Biochemist: Which surface of mouse cystatin-D does this antibody Fv cover?

The target sequence: KQVVLGGVEPADPKDKEVQKVVKFAVRTYNDMDNDLYLSKPIRLMSASQQVVAGKNYYLKIELGRTTCTKTESNLVDCPFNEQPDQQKRVICNFQINVAPWLNKMSMTNFNCYNF

The starting antibody: VH: EVQLVESGGGLVQPGGSLRLSCAASGFTFSNSWMNWVRQAPGKGLEWVGEIRPKVNSYTTHYAESVKGRFTISRDDSKNSLYLQMNSLKTEDTAVYYCARRFGALEWNLDDGYGLDPWGQGTTVTVSS VL: DIVMTQTPLSLSVTPGQPASISCKSSQSLLWFDLSSDLNWVLQKPGQSPQRLIYEVSNLKSGVPDRFSGSGSGTDFTLKISRVEAEDVGVYYCMQDLFRPTFGQGTKLEIK

Structure prediction before any mutation:
């Protein structure tokens, strides 16, 4: 009953499940972050997937602080904050497991660092 | 087999107090954002407030209509959510539901954020 | 708070006929450039609310495919292609972009 792990392969950014996983990662960052302002993706630096018991996703996302607060802002019109003393950019690595038999997606590892 | 069961409703006079409980099972309660929603007789649904998990320092938020009078708390060791209602008014008369909102660490694949599931409700009547 | 406005507030439908419910939000429900955080919730008579649709158009497991959702940004629609007796109840749109807020509800009845 040993699970045979697949190799790590690229994940398609246009795939619907990948998009849902990216949204989950970005919302998790904002929910865990204590900043007053929302951050949004600057770019998806890499996306990979791996067959496990289910599927693991490995995302590397660059995020930037916006001018929008975490309460009742209009997120369609939410530019990055470009003021030098309010600028904040991070690179985050997310590991997310999708377990279809549990109907669940979970953040299993996540770390972020400034640069 | 996810279940939420509210209790503690009853008849209370204006100015009185009442404490509601919500017992949870079938999911990781300690990671979940828990909510209270109420429904006045013949009216629609109104969000009352939320409490976030320990990773978010148990932060609470309330609707303006109840701020300062209601307090939400939780006991993760008992999988229980509580609503302490003080200085009750007749407009607080409602069925009170607890509801899970998925938190930052996990989502169901066939839903994202949102209120699901809901308990069966417990009725609070504030009347002289 | 984001104000959600539903029309109509009441709907009486002959079985087998379609029904349509409109929901407007006071601001965009898009999570940046991704999907809108709009849900449809049904409360059947004497029951607790249950979610039918999440993220505008995704049916929750077990919801019949005669239900569909559409829209984007601020304007959303729930459609039932053929109303059945079990569909009776009050339908709410609900946003979860920020603090959850609900529309006023649309009571669906059978003629």
């Amino acid at each position: 009953k040993q699970v045979v792990l697949g190799g790590v392969e690229p994940a398609d950014p246009k795939d619907k499940e990948v998009q849902k996983v990216v949204k989950f990662a970005v919302r998790t960052y904002n929910d865990m972050d204590n900043d007053l302002y929302l951050s949004k993706p600057i770019r998806l630096m890499s996306a990979s997937q791996q067959v496990v018991a289910g599927k693991n996703y490995y995302l590397k996302i660059e995020l930037g602080r916006t001018t929008c607060t975490k309460t009742e802002s209009n997120l369609v019109d939410c530019p990055f904050n470009e003021q030098p003393d309010q600028q904040k950019r991070v690179i985050c690595n997310f590991q997310i497991n999708v377990a279809p038999w549990l109907n669940k997606m979970s953040m299993t590892n996540f770390n972020c660092y400034n640069f | 087999e996810v279940q939420l069961v509210e209790s503690g409703g009853g008849l209370v006079q204006p100015g009185g107090s009442l404490r509601l409980s919500c017992a949870a099972s079938g999911f990781t309660f300690s990671n979940s954002w828990m909510n209270w929603v109420r429904q006045a007789p013949g009216k629609g649904l109104e969000w009352v407030g939320e409490i976030r998990p320990k990773v978010n320092s148990y932060t609470t938020h309330y609707a303006e209509s109840v701020k300062g009078r209601f307090t939400i708390s939780r006991d993760d060791s008992k999988n229980s959510l509580y609503l302490q209602m003080n200085s009750l008014k007749t407009e607080d008369t409602a069925v009170y539901y607890c509801a899970r909102r998925f938190g930052a660490l996990e989502w169901n694949l066939d839903d994202g954020y949102g209120l699901d599931p809901w308990g069966q409700g417990t009725t609070v009547t504030v009347s002289s | 708070d984001i104000v959600m406005t539903q029309t109509p507030l009441s709907l009486s439908v002959t079985p087998g006929q379609p029904a349509s419910i409109s929901c407007k939000s006071s601001q965009s429900l898009l999570w940046f450039d991704l999907s809108s955080d709009l849900n449809w919730v049904l409360q059947k008579p004497g029951q607790s609310p249950q979610r039918l649709i999440y993220e505008v158009s995704n049916l929750k497991s077990g919801v019949p495919d005669r239900f569909s959702g559409s829209g984007s940004g601020t304007d959303f629609t729930l459609k039932i292609s053929r109303v059945e007796a079990e569909d009776v109840g009050v339908y709410y749109c609900m946003q979860d972009l920020f603090r959850p807020t609900f529309g006023q509800g649309t009571k669906l009845e059978i003629k």

Structural biologist: It covers the long helix, a nearby strand edge and a loop on the helix's other flank. All structures and outcomes here come from computation, not measurement. Numbering is sequential along each chain. I mark antibody residues heavy or light; the rest belong to the target.

Biochemist: Is the first candidate, heavy A104Q, predicted to hurt binding?

Structural biologist: No, predicted binding is essentially unchanged. The CDR-H3 alanine rests against target T28, D31 and M32, its backbone hydrogen-bonded to T28. Glutamine keeps M32 and trades the T28 bond for one to the D31 backbone, perhaps an even exchange. The starting antibody remains the current lead.

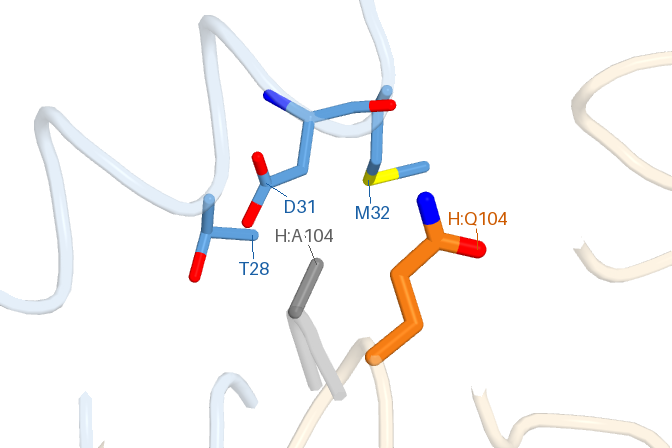
Heavy A104Q beside T28, D31 and M32, with the old side chain gray, the new one orange and target residues blue. In every panel, a dashed line is a polar contact in that particular model; the text goes by what most predictions agree on, which may be fewer bonds.

Biochemist: Do heavy R52K and light L34F together reduce affinity?

Structural biologist: No, they raise predicted affinity, and both carry forward. Neither side chain at heavy 52, in CDR-H2, contacts the target consistently. In CDR-L1, leucine meets only K23, while phenylalanine also reaches V22 and P41. Covering that hydrophobic patch plausibly helps, though neither mutation is assessed alone.

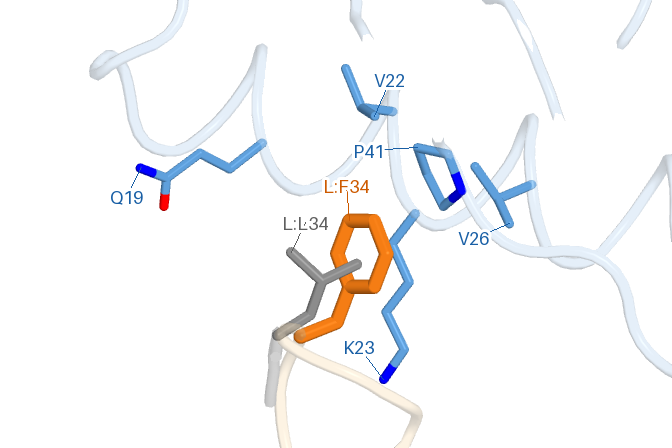
Light L34F near target V22, K23, V26 and P41.

Biochemist: Does heavy L109W leave affinity intact?

Structural biologist: No, modelled affinity drops, so leucine stays. This CDR-H3 residue lies against V98, P100 and the N103 to M105 strand. Tryptophan keeps the backbone hydrogen bonds but leaves P100 and presses against E17, K20 and V21. Its bulk may fit poorly between strand and helix.

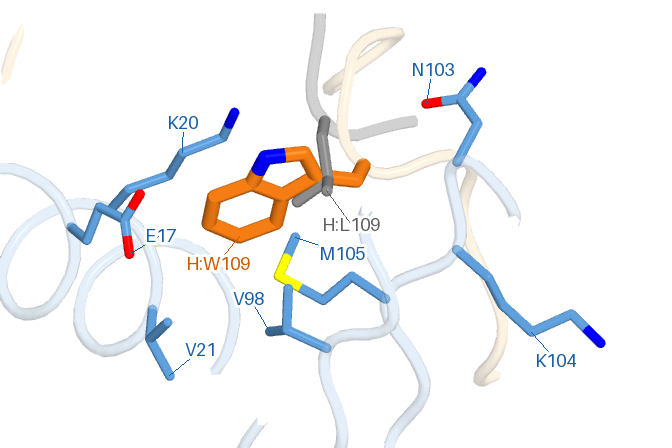
Heavy L109W among target E17, K20, V21, V98 and M105.

Biochemist: I need a binder at least as good as the current lead. Does heavy A104K clear that bar?

Structural biologist: No, it is predicted to fall short. Lysine retains the backbone bond to T28, adds one to the D31 backbone and leans on D31 and M32. However, heavy W107 loses its packing against K23 and M105, so the cost may lie further along the loop.

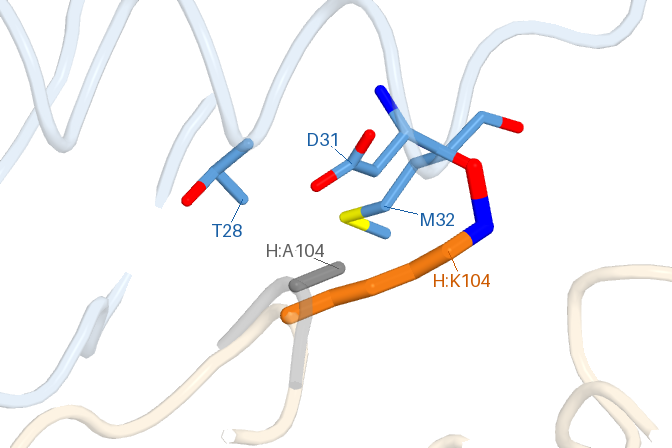
Heavy A104K beside target T28, D31 and M32.

Biochemist: Does light W31Y hurt binding?

Structural biologist: No, it is predicted to help, and joins the current lead. Both rings at this CDR-L1 position sit against K23, R27 and L75, but tyrosine adds a hydrogen bond to N30. Neighbouring light F32 and light F34 also reach S39 and V26, respectively. A ring with a polar tip seems to suit this partly polar site.

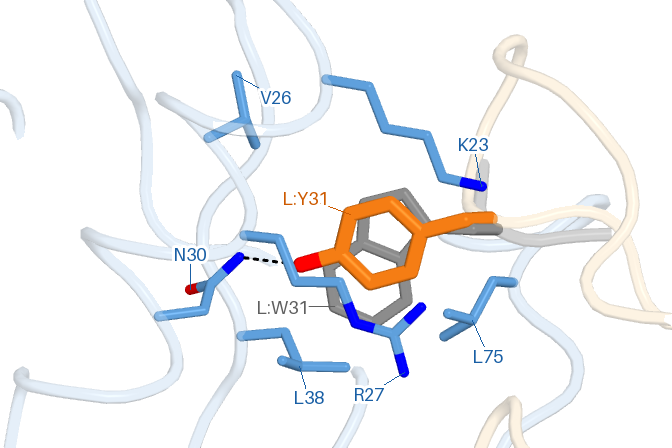
Light W31Y with target K23, R27, N30 and L75.

Biochemist: Does combining heavy W107V with light F98N reduce affinity?

Structural biologist: Yes, it reduces computed affinity, and neither is kept. In CDR-H3, valine preserves tryptophan's contacts with F24 and M105. In CDR-L3, phenylalanine covers K70 through S73 and L75, whereas asparagine only grazes E72 and S73. Uncovering that loop is a likely cost, but either mutation could contribute.

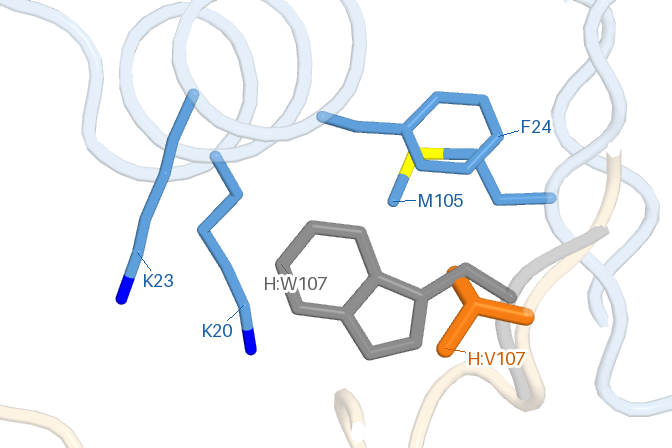
Heavy W107V near target F24 and M105.

Biochemist: Is affinity intact with heavy N108D?

Structural biologist: Yes, predicted affinity is intact. The CDR-H3 asparagine merely brushes N103 and K104. Aspartate forms a salt bridge with K104, but heavy E106 loses its own. The lysine apparently just changes partners, and the current lead stands.

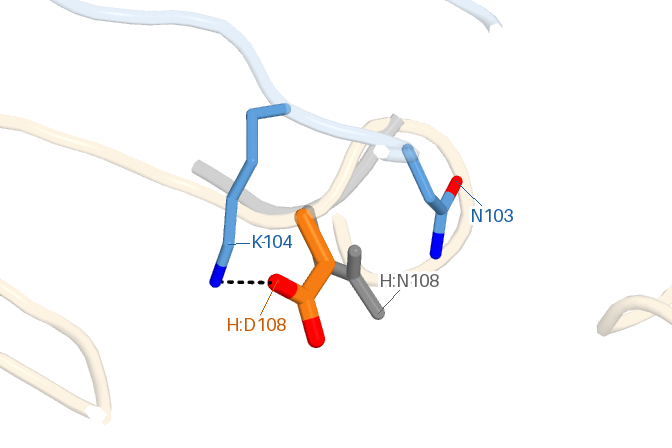
Heavy N108D beside target N103 and K104.

Biochemist: Does light Y31M at least match the current lead?

Structural biologist: No, it falls far short in the predictions, so tyrosine stays. Methionine keeps R27 and picks up L38, but gives up K23, L75 and the N30 hydrogen bond. A flexible chain probably cannot bridge helix and loop as either aromatic ring does.

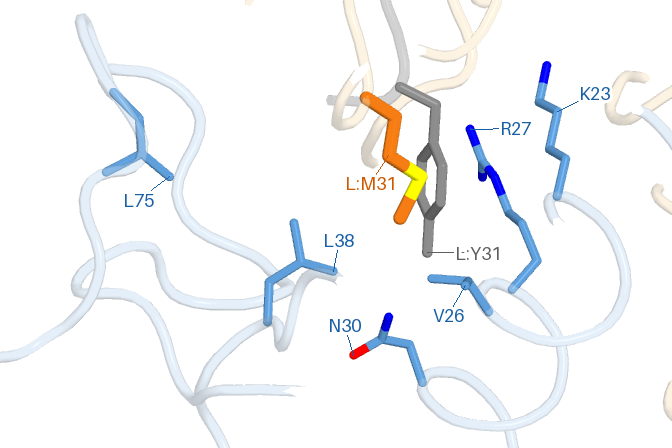
Light Y31M with target K23, R27, N30, L38 and L75.

Biochemist: Does heavy L109S hurt binding?

Structural biologist: No, modelled binding is about the same. Serine loses V98, P100 and the bond to K20, but keeps the backbone pairing with N103 and hydrogen-bonds to the backbones of K104 and M105. Polar contacts may compensate for the lost hydrophobic ones. The current lead keeps leucine.

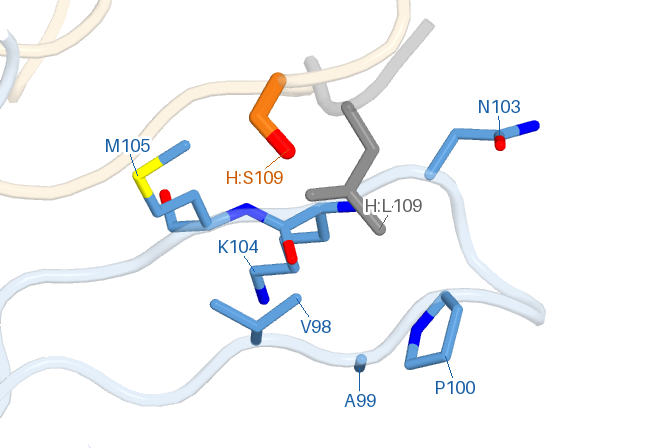
Heavy L109S near target V98, P100 and N103 through M105.

Biochemist: Does light S28Y reduce affinity?

Structural biologist: Yes, it lowers predicted affinity and is dropped. Both serine and tyrosine touch V76 from CDR-L1, so the ring finds no new partner. Elsewhere, hydrogen bonds to K20 and E72 disappear and one to N34 appears. These shifts don't clearly explain the result.

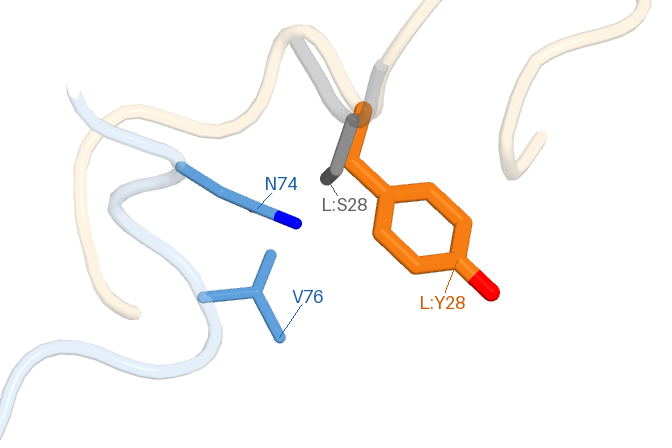
Light S28Y beside target N74 and V76.

Biochemist: Do heavy N56Y and heavy E106F together leave affinity intact?

Structural biologist: No, computed affinity drops, and neither carries forward. In CDR-H2, tyrosine replaces a hydrogen bond to the D31 backbone with packing against D31 and M32. In CDR-H3, phenylalanine touches K104 and S106 but cannot make glutamate's salt bridge to K104. Either lost polar interaction could matter.

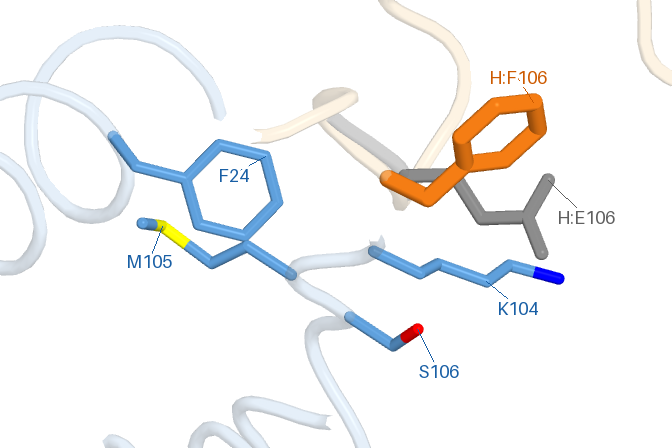
Heavy E106F near target K104, M105 and S106.

Biochemist: Is the candidate with heavy A104M and heavy W107I at least as good as the current lead?

Structural biologist: No, it is predicted to fall short. Alanine only skims the helix in the current lead, while methionine lies against D31 and M32 with a backbone bond to T28. Isoleucine keeps tryptophan's partners, F24 and M105. Losing the ring may matter, but the two effects can't be separated.

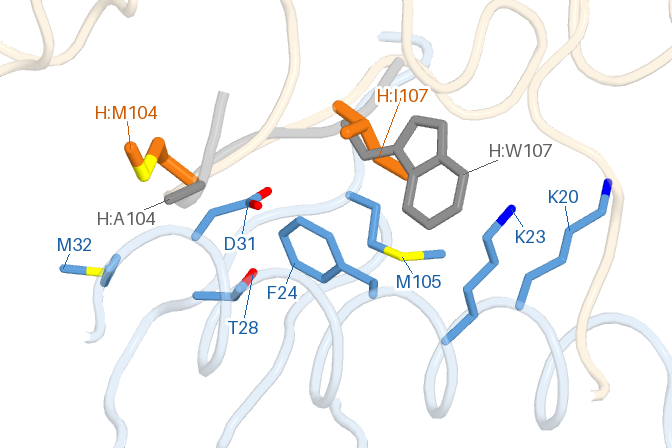
Heavy A104M and heavy W107I with target F24, T28, D31, M32 and M105.

Biochemist: Does heavy W107Y hurt binding?

Structural biologist: No, it helps predicted binding, and this becomes the current lead. Like tryptophan, tyrosine contacts F24 and M105 and pairs with the M105 backbone. Around it, heavy N108 gains a bond to the N103 backbone, heavy A104 reaches D31 and light Y31 reaches V26, while heavy L109 lets go of K20, V98 and P100. The smaller ring may let the loop settle better.

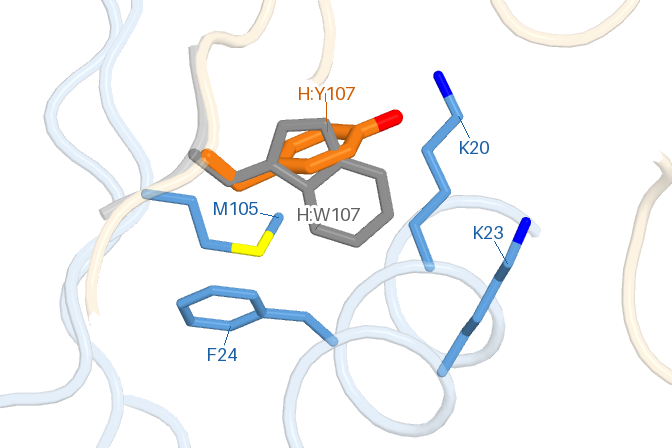
Heavy W107Y beside target F24 and M105.

Biochemist: Does light D96T reduce affinity?

Structural biologist: No, it leaves modelled affinity as it is, and aspartate stays. This CDR-L3 position hydrogen-bonds to R27 through its backbone in both versions, which probably explains the tolerance.

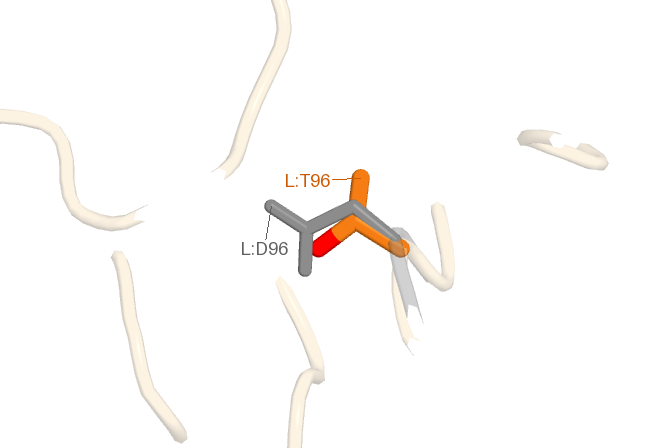
Light D96T, with no target residue close enough to be drawn.

Biochemist: Does heavy Y107T leave affinity intact?

Structural biologist: No, predicted affinity drops, so tyrosine remains. Threonine retains the F24 and M105 contacts, including the backbone pairing, but heavy A104 loses its packing against D31 and M32, and heavy L105 leaves M32. A ring may support the loop better than a beta-branched side chain, consistent with the valine and isoleucine candidates.

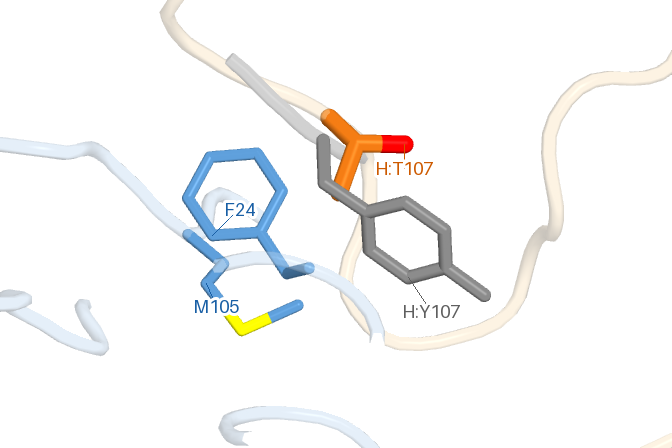
Heavy Y107T beside target F24 and M105.

Biochemist: Which candidate is best overall?

Structural biologist: The one carrying heavy R52K, heavy W107Y, light W31Y and light L34F. It is predicted to bind far better than the starting antibody, with a confidently modelled interface.

Its sequence: VH: EVQLVESGGGLVQPGGSLRLSCAASGFTFSNSWMNWVRQAPGKGLEWVGEIKPKVNSYTTHYAESVKGRFTISRDDSKNSLYLQMNSLKTEDTAVYYCARRFGALEYNLDDGYGLDPWGQGTTVTVSS VL: DIVMTQTPLSLSVTPGQPASISCKSSQSLLYFDFSSDLNWVLQKPGQSPQRLIYEVSNLKSGVPDRFSGSGSGTDFTLKISRVEAEDVGVYYCMQDLFRPTFGQGTKLEIK

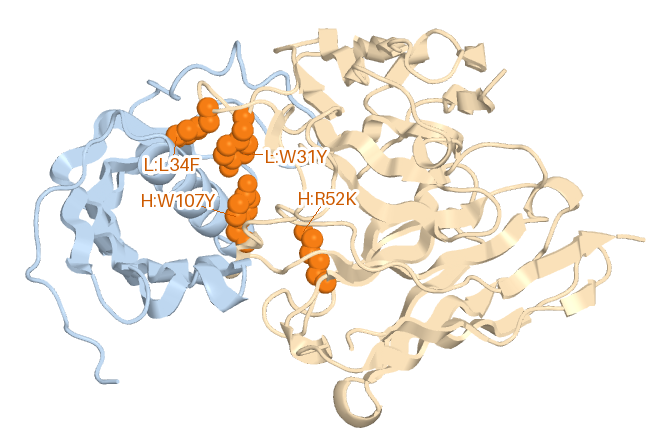
The final complex, with the target pale blue, the antibody pale orange and mutated side chains as orange spheres.

Biochemist: So what does this target want from a binder?

Structural biologist: The predictions favor aromatic rings of the appropriate size along the helix: tyrosine at light 31, bridging to L75 and bonding to N30; tyrosine at heavy 107, against F24 and M105; and probably phenylalanine at light 34, over V22 and P41. In the favored model, CDR-H3 also pairs backbone to backbone with the N103 to M107 strand, while acidic light D37 meets K23 and R27, and light E55 meets K23.

Paired mutations suggest, less firmly, keeping light F98 on the target loop and the polar contacts of heavy N56 and heavy E106. Glutamine at heavy 104, aspartate at heavy 108, serine at heavy 109 and threonine at light 96 are tolerated without predicted gain.

The predictions disfavor methionine at light 31 most, and also threonine at heavy 107, lysine at heavy 104, tryptophan at heavy 109 and tyrosine at light 28. A larger side chain can touch more of this target and still lower predicted affinity.